# An antibody Fv against a streptococcal DUF2969 protein

The target, a DUF2969 domain-containing protein from Streptococcus: MSKKDKKITVEIVEGKVNLSNSEVNGFQLKIGRKVIGSIVEMDEKFAVVQNNDVLSFHKSMDLAVSNIIEKYNLNH

The starting antibody Fv: VH: QVQLLQSGAELVRPGSSVKISCKASGYTFTDYQMHWVKQRPGQGLEWIGQIDPEDGETHYNGNFRDKATLTADKSSSTAYMHLSSLTSEDSAVYFCARLTIGLDPDAYWGQGTLVTVSA VL: DIQMTQSPASLSVSVGETVTITCRASENVYLFLIWYQQKQGKSPQLLVYATSKLADGVPSRFSGSGSGTQYSLKINSLQSEDFGSYYCQHNLGYRFTFGAGTKLEIK

Co-folded model of the target and the binder:
Amino acid sequence: MSKKDKKITVEIVEGKVNLSNSEVNGFQLKIGRKVIGSIVEMDEKFAVVQNNDVLSFHKSMDLAVSNIIEKYNLNH
Amino acid sequence: QVQLLQSGAELVRPGSSVKISCKASGYTFTDYQMHWVKQRPGQGLEWIGQIDPEDGETHYNGNFRDKATLTADKSSSTAYMHLSSLTSEDSAVYFCARLTIGLDPDAYWGQGTLVTVSA
Amino acid sequence: DIQMTQSPASLSVSVGETVTITCRASENVYLFLIWYQQKQGKSPQLLVYATSKLADGVPSRFSGSGSGTQYSLKINSLQSEDFGSYYCQHNLGYRFTFGAGTKLEIK
């Protein structure tokens, strides 16, 4: 049981994202100053990146953000 | 059921101070930030700031940094807002609220506390 | 801080009309956009969260939309109980901001 999920403050910052053991430009999604997911724009789609890997593609930044947050809330 | 119960109306003199309370029930008080909002008569909502009751960390609207001080008492599940150096511009209804965070659907508001600053 | 510019400041309309209220953020708020309804003398009530999701009990004649810096609240077929004030708010980061409000009045 984690109390941290109940008082999360969400930030989104531009920054470097680790993908396939390289750094690329993208966005970092943070809760309580902890990065919980990253997003890289690729060919007019938005890739959700975690642990160096692409997990999913979304047609908009907003959908990629929602995907990360919903997964975080369900797992915490 | 979540409830935020605020202290009663205040009639105060210019230059004085006031402390408004907000007692939370129906949830774990330290799990959520408490927000404070000002509304002057016939005017809009103005965010004052927030406090994390767990560790007392605060964040303020810059317009209120010299006006409002937020504190919380974990043992009584009560948040407080202290307003200093009162003027007629501080006459307003003040709400405490547990505001929606992230993409979460929950929002809860206190009933409001009227503060009237009169000579 | 992210500024929220809400328009119009007031509307005078009749029951049955469709209204649209807009809110522009000074920075991208990435769907972290909320709408409140407030009746005279009452606390604000959550209407829309996450840009387009209706709070429990909110009629389907209300809809929210938007992305990036531009967001809207639409009320189809306005009802007498819809008169009051409406506020947008972002909840991104540690410091929140409300729009200045829109007063919706009976014509």

The site spans a loop from Lys6 to Val10, a strand bearing Glu11 and Ile12, and a helical face from Met61 to Asn73. Antibody residues are marked VH or VL and numbered sequentially along each chain; unmarked residues are the target's. Every structure here is predicted, and every verdict on binding is computed, never measured. Each candidate is compared with the parent sequence, the best design so far.

## The VL loops, the strand and the helix

Q: VL Val29 has no steady target contact, while VL Gly93 hydrogen-bonds to Val10, backbone to backbone. Should VL valine 29 to isoleucine and VL glycine 93 to serine go into the affinity-maturation round?

A: No; they are predicted to undermine binding severely. No reliable pose emerges. A side chain at VL 93 may crowd the backbone pairing, though neither substitution is tested alone.

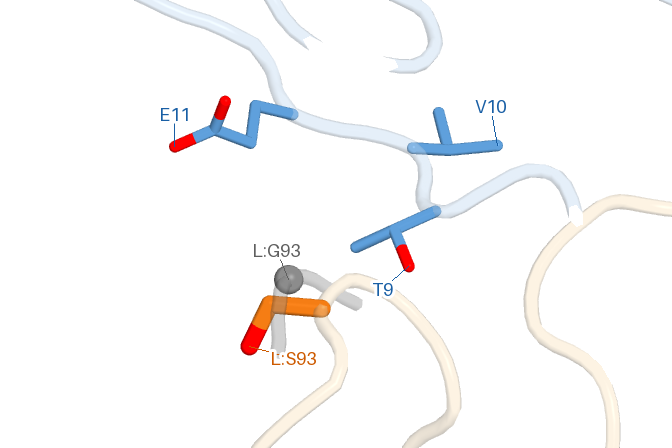
VL glycine 93 to serine, overlaid on the parent's pose near Thr9, Val10 and Glu11, with the old residue gray, the new orange and the target blue. The close-ups each come from a single predicted structure, whose polar contacts are dashed; the text counts only contacts that most of the models share.

Q: VH Tyr32 grazes Lys6 and Lys7, and VH Asp52 salt-bridges Lys7. VL Tyr30 lies against Ile12, Met61 and Val65, and VL Phe32 against Val10, Val65 and Ile69. Does combining VH tyrosine 32 to arginine, VH aspartate 52 to proline, VL tyrosine 30 to asparagine and VL phenylalanine 32 to tyrosine help or hurt?

A: It hurts badly, by prediction, and leaves the docking uncertain. Removing a salt bridge while making the hydrophobic contacts more polar could explain this.

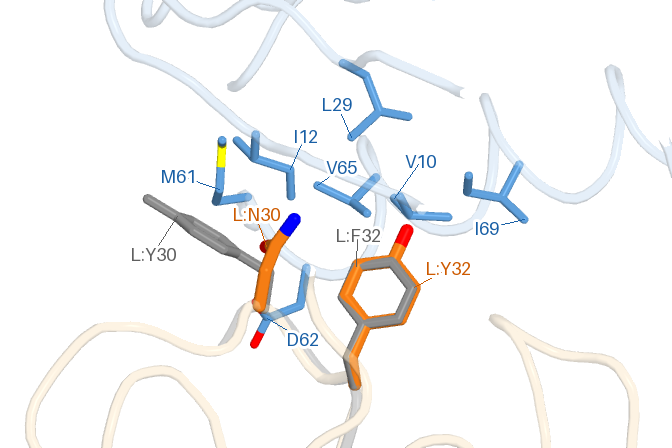
VL phenylalanine 32 to tyrosine and tyrosine 30 to asparagine, overlaid on the parent's pose near Val10, Ile12, Met61, Val65 and Ile69.

Q: Would you expect VL tyrosine 30 to leucine, at the Ile12, Met61 and Val65 patch, to help engagement alongside VL glycine 93 to serine, at the Val10 backbone bond?

A: No, the pair is predicted to hinder it greatly, with no convincing complex. Serine recurs and is suspect, but leucine may also cover the patch less well than a ring.

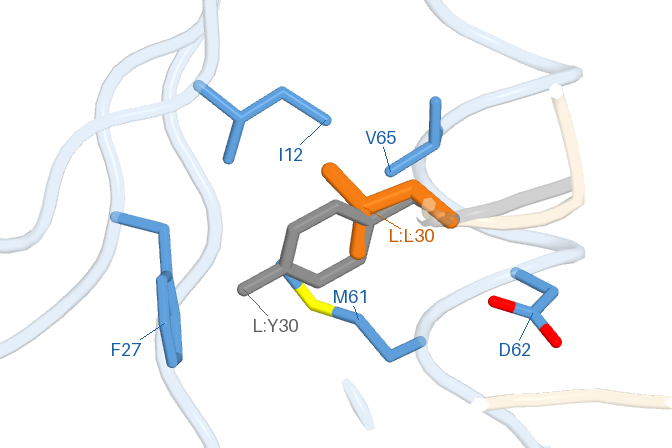
VL tyrosine 30 to leucine, overlaid on the parent's pose near Ile12, Met61 and Val65.

Q: VH Tyr32 brushes Lys6 and Lys7; VH Gln33 touches Lys7 and hydrogen-bonds to Thr9. VL Leu92 meets Val10 and Ile12, and VL Tyr94 meets Thr9 and Glu11. Should we advance VH tyrosine 32 to tryptophan, VH glutamine 33 to tyrosine, VL leucine 92 to lysine and VL tyrosine 94 to asparagine?

A: No; predicted binding falls steeply, and the placement is unresolved. Lysine's charge probably suits valine and isoleucine poorly, although any of the substitutions could contribute.

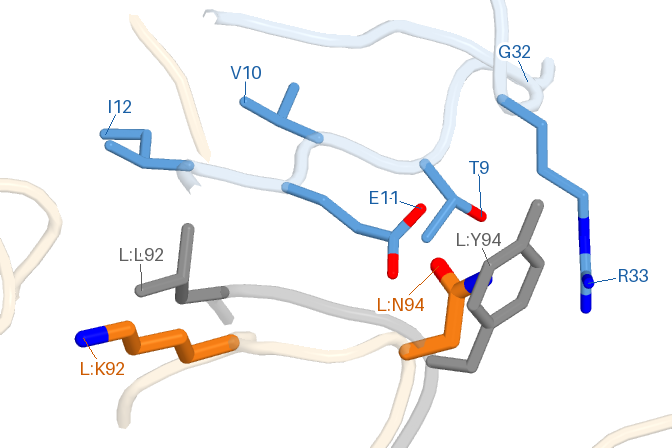
VL tyrosine 94 to asparagine and leucine 92 to lysine, overlaid on the parent's pose along Thr9 to Ile12.

Q: VH Ile101 rests on Lys7 and Ile8, VL Tyr30 covers its hydrophobic patch, and VL Gly93 and VL Tyr94 run along Thr9 to Glu11. Do VH isoleucine 101 to glycine, VL tyrosine 30 to phenylalanine, VL glycine 93 to proline and VL tyrosine 94 to tryptophan help or hurt?

A: They hurt predicted binding heavily, and no dependable pose remains. Proline lacks an amide hydrogen and restricts the backbone, so it may spoil the pairing with Val10; glycine also gives up VH Ile101's packing.

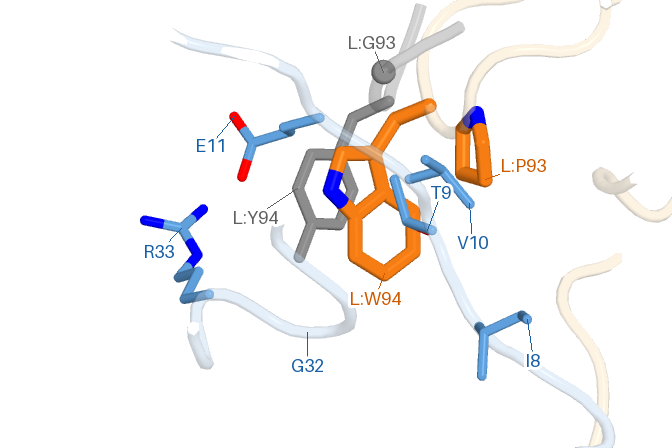
VL tyrosine 94 to tryptophan and glycine 93 to proline, overlaid on the parent's pose along Ile8 to Glu11.

## Around the lysine-bearing loop

Q: VH Gln33 contacts Lys7 and Thr9, and VH Ile101 contacts Lys7 and Ile8. Would you expect VH glutamine 33 to aspartate with VH isoleucine 101 to phenylalanine to help engagement?

A: No, engagement is predicted to be far poorer, and the pose is doubtful. Aspartate looks attractive near a lysine but may be too short for glutamine's contacts, while phenylalanine may crowd the loop.

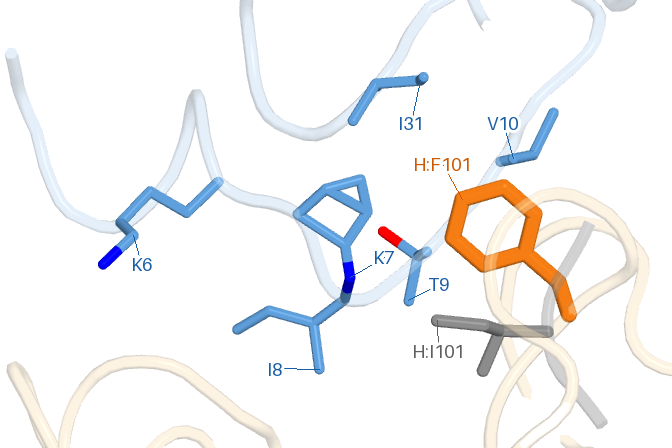
VH isoleucine 101 to phenylalanine beside Lys7, Ile8 and Thr9.

Q: VH Gln33 still meets Lys7 and Thr9, while VL Asn28, VL Val29 and VL Phe96 have no steady target contact. Should VH glutamine 33 to tyrosine, VL asparagine 28 to arginine, VL valine 29 to isoleucine and VL phenylalanine 96 to leucine go into the maturation round?

A: Yes; they boost predicted binding, and this candidate becomes the parent sequence. VH Tyr33 lies against Lys7 without the Thr9 hydrogen bond, VL Arg28 salt-bridges Asp62, and the other two stay off the target. The new charge pair is a plausible, unisolated cause. VH Tyr33 and VL Ile29 both appeared in rejected candidates, so a losing combination does not condemn every member.

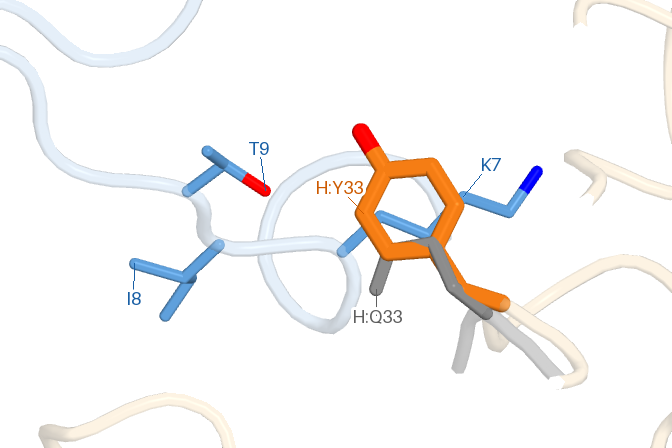
VH glutamine 33 to tyrosine beside Lys7, Ile8 and Thr9.

## CDR-H3 and the surrounding loops

Q: VH Thr28 lacks steady contact, VH Tyr32 touches Lys6, and VL Tyr94 touches Thr9 and Glu11. VH Leu103 nestles among Ile8, Ile69, Tyr72 and Asn73, its backbone hydrogen-bonded to Asn73. Do VH threonine 28 to tyrosine, VH tyrosine 32 to asparagine, VH leucine 103 to arginine and VL tyrosine 94 to methionine help or hurt?

A: They hurt greatly in the prediction, which settles on no clear pose. Arginine in leucine's largely hydrophobic niche is a likely culprit.

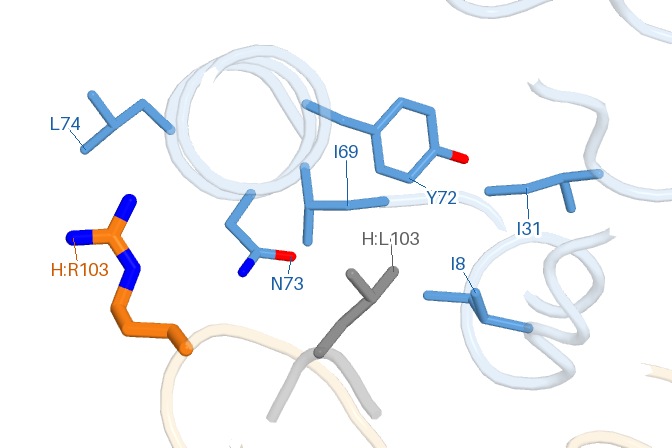
VH leucine 103 to arginine, overlaid on the parent's pose near Ile8, Ile69, Tyr72 and Asn73.

Q: VH Asp104 makes no steady contact, and VL Tyr94 lies on Thr9 and Glu11. Would you expect VH aspartate 104 to tryptophan with VL tyrosine 94 to leucine to help engagement?

A: No, they are predicted to hinder it. Yet VH Trp104 reaches Met1 and hydrogen-bonds to Asn73, while VL Leu94 keeps tyrosine's partners. The contacts do not explain the loss.

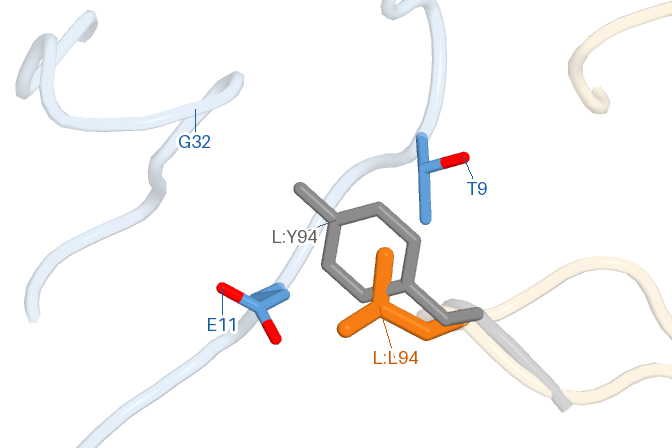
VL tyrosine 94 to leucine beside Thr9 and Glu11.

Q: VH Tyr33 leans on Lys7 and VH Ile101 on Ile8. Should we advance VH tyrosine 33 to valine and VH isoleucine 101 to threonine?

A: Yes; predicted binding improves, and both enter the parent sequence. VH Val33 touches Ile8, and VH Thr101 touches Ile8 and Thr9. VH Tyr32 gains Lys7 and VH Leu103 gains Val10 and Ile31, while VL Tyr94 loses Thr9. The smaller pair may let the loops settle differently.

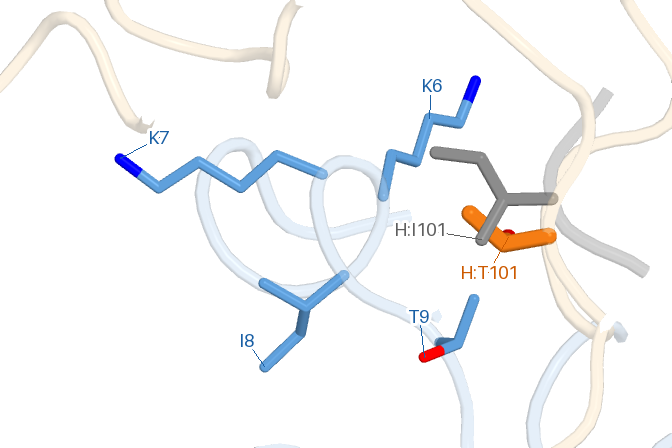
VH isoleucine 101 to threonine beside Lys7, Ile8 and Thr9.

Q: VH Val33 touches Ile8, whereas VH Thr100, VH Pro105 and VL Ile29 lack steady contacts. Do VH valine 33 to lysine, VH threonine 100 to valine, VH proline 105 to alanine and VL isoleucine 29 to valine help or hurt?

A: They hurt predicted binding sharply, with no trustworthy docking. A positive charge near Ile8 and Lys7 may be unwelcome, though altered loop shape is also possible.

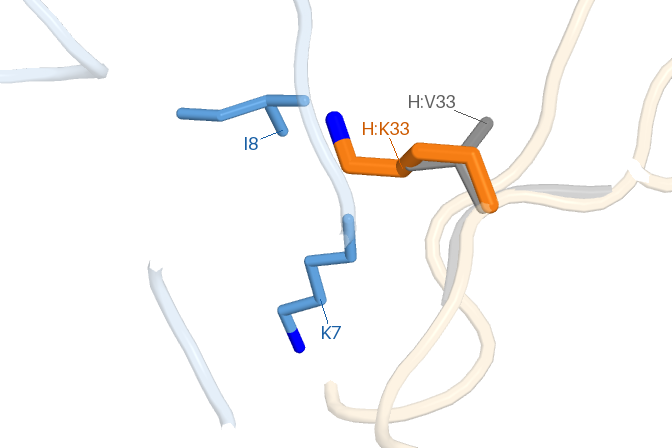
VH valine 33 to lysine, overlaid on the parent's pose near Lys7 and Ile8.

## Where VH and VL flank the site

Q: VH Asp52 and VH Glu54 currently lack steady contacts. VL Leu92 touches Ile12, and VL Gly93's backbone hydrogen-bonds to Thr9 and Val10. Would you expect VH aspartate 52 to glutamine, VH glutamate 54 to aspartate, VL leucine 92 to tyrosine and VL glycine 93 to serine to help?

A: No, modelled engagement is far worse and the complex ill-defined. Serine again suggests that this backbone pairing needs glycine, although the bulkier VL Tyr92 could also interfere.

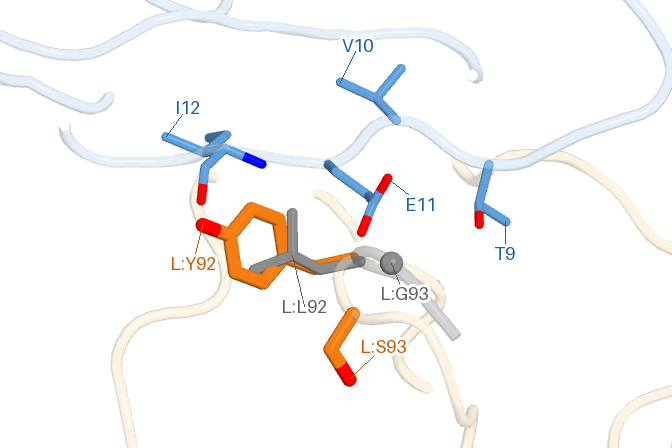
VL glycine 93 to serine and leucine 92 to tyrosine, overlaid on the parent's pose along Thr9 to Ile12.

Q: VH Val33 sits against Ile8 and VL Leu92 against Ile12. Should VH valine 33 to methionine and VL leucine 92 to asparagine go into the maturation round?

A: No; they are expected to undermine binding badly, and no credible pose appears. Polar asparagine is probably a poor partner for Ile12, but methionine's share is unknown.

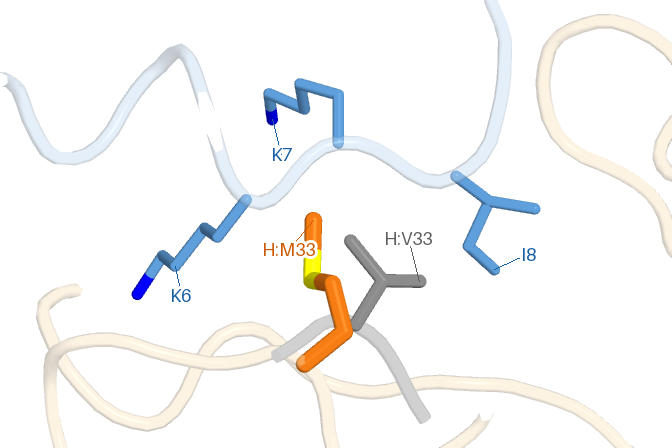
VH valine 33 to methionine beside Lys6, Lys7 and Ile8.

Q: VH Thr30 and VH Pro105 have no steady contact here, VH Val33 touches Ile8, and VL Leu31 touches Asp62. Do VH threonine 30 to valine, VH valine 33 to tyrosine, VH proline 105 to alanine and VL leucine 31 to tyrosine help or hurt?

A: They help predicted binding and join the parent sequence. VL Tyr31 spans Asp62 and Ser66, VH Tyr33 returns to Lys7, and VH Val30's backbone hydrogen-bonds to Lys7; VH Ala105 stays clear. VH Asp31 gains a salt bridge to Lys6 and VH Glu54 one to Lys7, while VH Tyr32 releases Lys7 and VH Leu103 releases Val10 and Ile31. Better charge pairing and wider helix coverage may outweigh those losses, but no single substitution can take the credit.

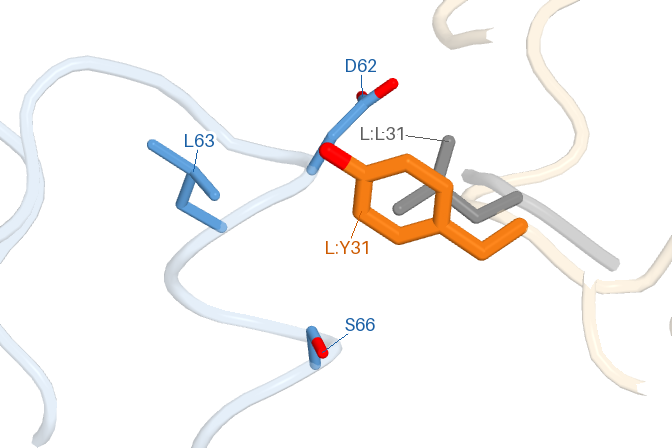
VL leucine 31 to tyrosine beside Asp62, Leu63 and Ser66.

Q: VH Tyr33 lies along Lys7, and VL Tyr30 covers Ile12, Met61, Asp62 and Val65. Would you expect VH tyrosine 33 to leucine with VL tyrosine 30 to asparagine to help engagement?

A: No, they are predicted to hinder it severely, leaving the pose undetermined. Asparagine is probably too small and polar for that patch, though the VH substitution may matter too.

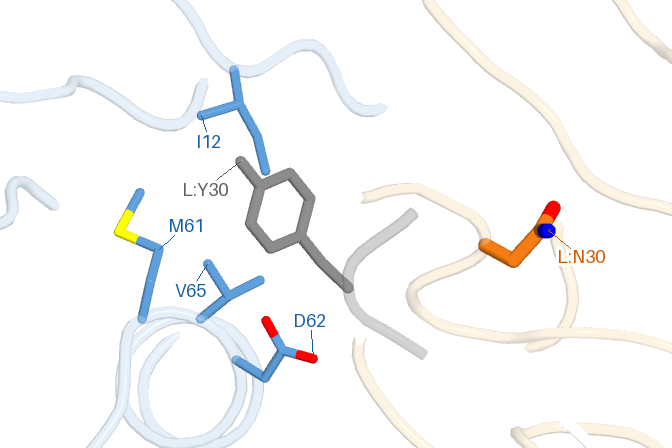
VL tyrosine 30 to asparagine, overlaid on the parent's pose near Ile12, Met61, Asp62 and Val65.

## The whole interface

The best design is the parent sequence as it now stands: VH: QVQLLQSGAELVRPGSSVKISCKASGYTFVDYYMHWVKQRPGQGLEWIGQIDPEDGETHYNGNFRDKATLTADKSSSTAYMHLSSLTSEDSAVYFCARLTTGLDADAYWGQGTLVTVSA VL: DIQMTQSPASLSVSVGETVTITCRASERIYYFLIWYQQKQGKSPQLLVYATSKLADGVPSRFSGSGSGTQYSLKINSLQSEDFGSYYCQHNLGYRLTFGAGTKLEIK

It carries VH Val30, VH Tyr33, VH Thr101 and VH Ala105, with VL Arg28, VL Ile29, VL Tyr31 and VL Leu96. Its predicted binding is far better than the start's, with moderate confidence in the modelled interface.

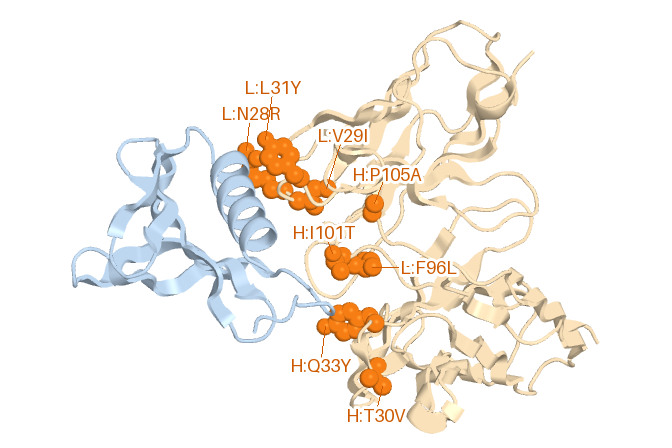
The final complex, with the target pale blue, the binder pale orange and side chains that differ from the start as orange spheres.

The predictions favor complementary charges around a hydrophobic center. VH Asp31, VH Asp52 and VH Glu54 meet Lys6 and Lys7, while VL Arg28 and VL Lys53 meet Asp62 and Glu70. In between, they favor aromatic rings at VL 30 and VL 32 over Val10, Ile12, Met61, Val65 and Ile69, leucine at VL 92 against Ile12, and leucine at VH 103 against Ile8 and Tyr72. Compact VH Thr101 also sits against Ile8. Tyrosines serve at VH 33 beside Lys7, VL 31 on the helix and VL 94 beside Thr9 and Glu11, and VL Gly93 pairs with Val10's backbone.

They argue against replacing that glycine, putting charged or small polar side chains on the hydrophobic patches, and placing lysine at VH 33. Because every candidate combines substitutions, each of these preferences remains an inference.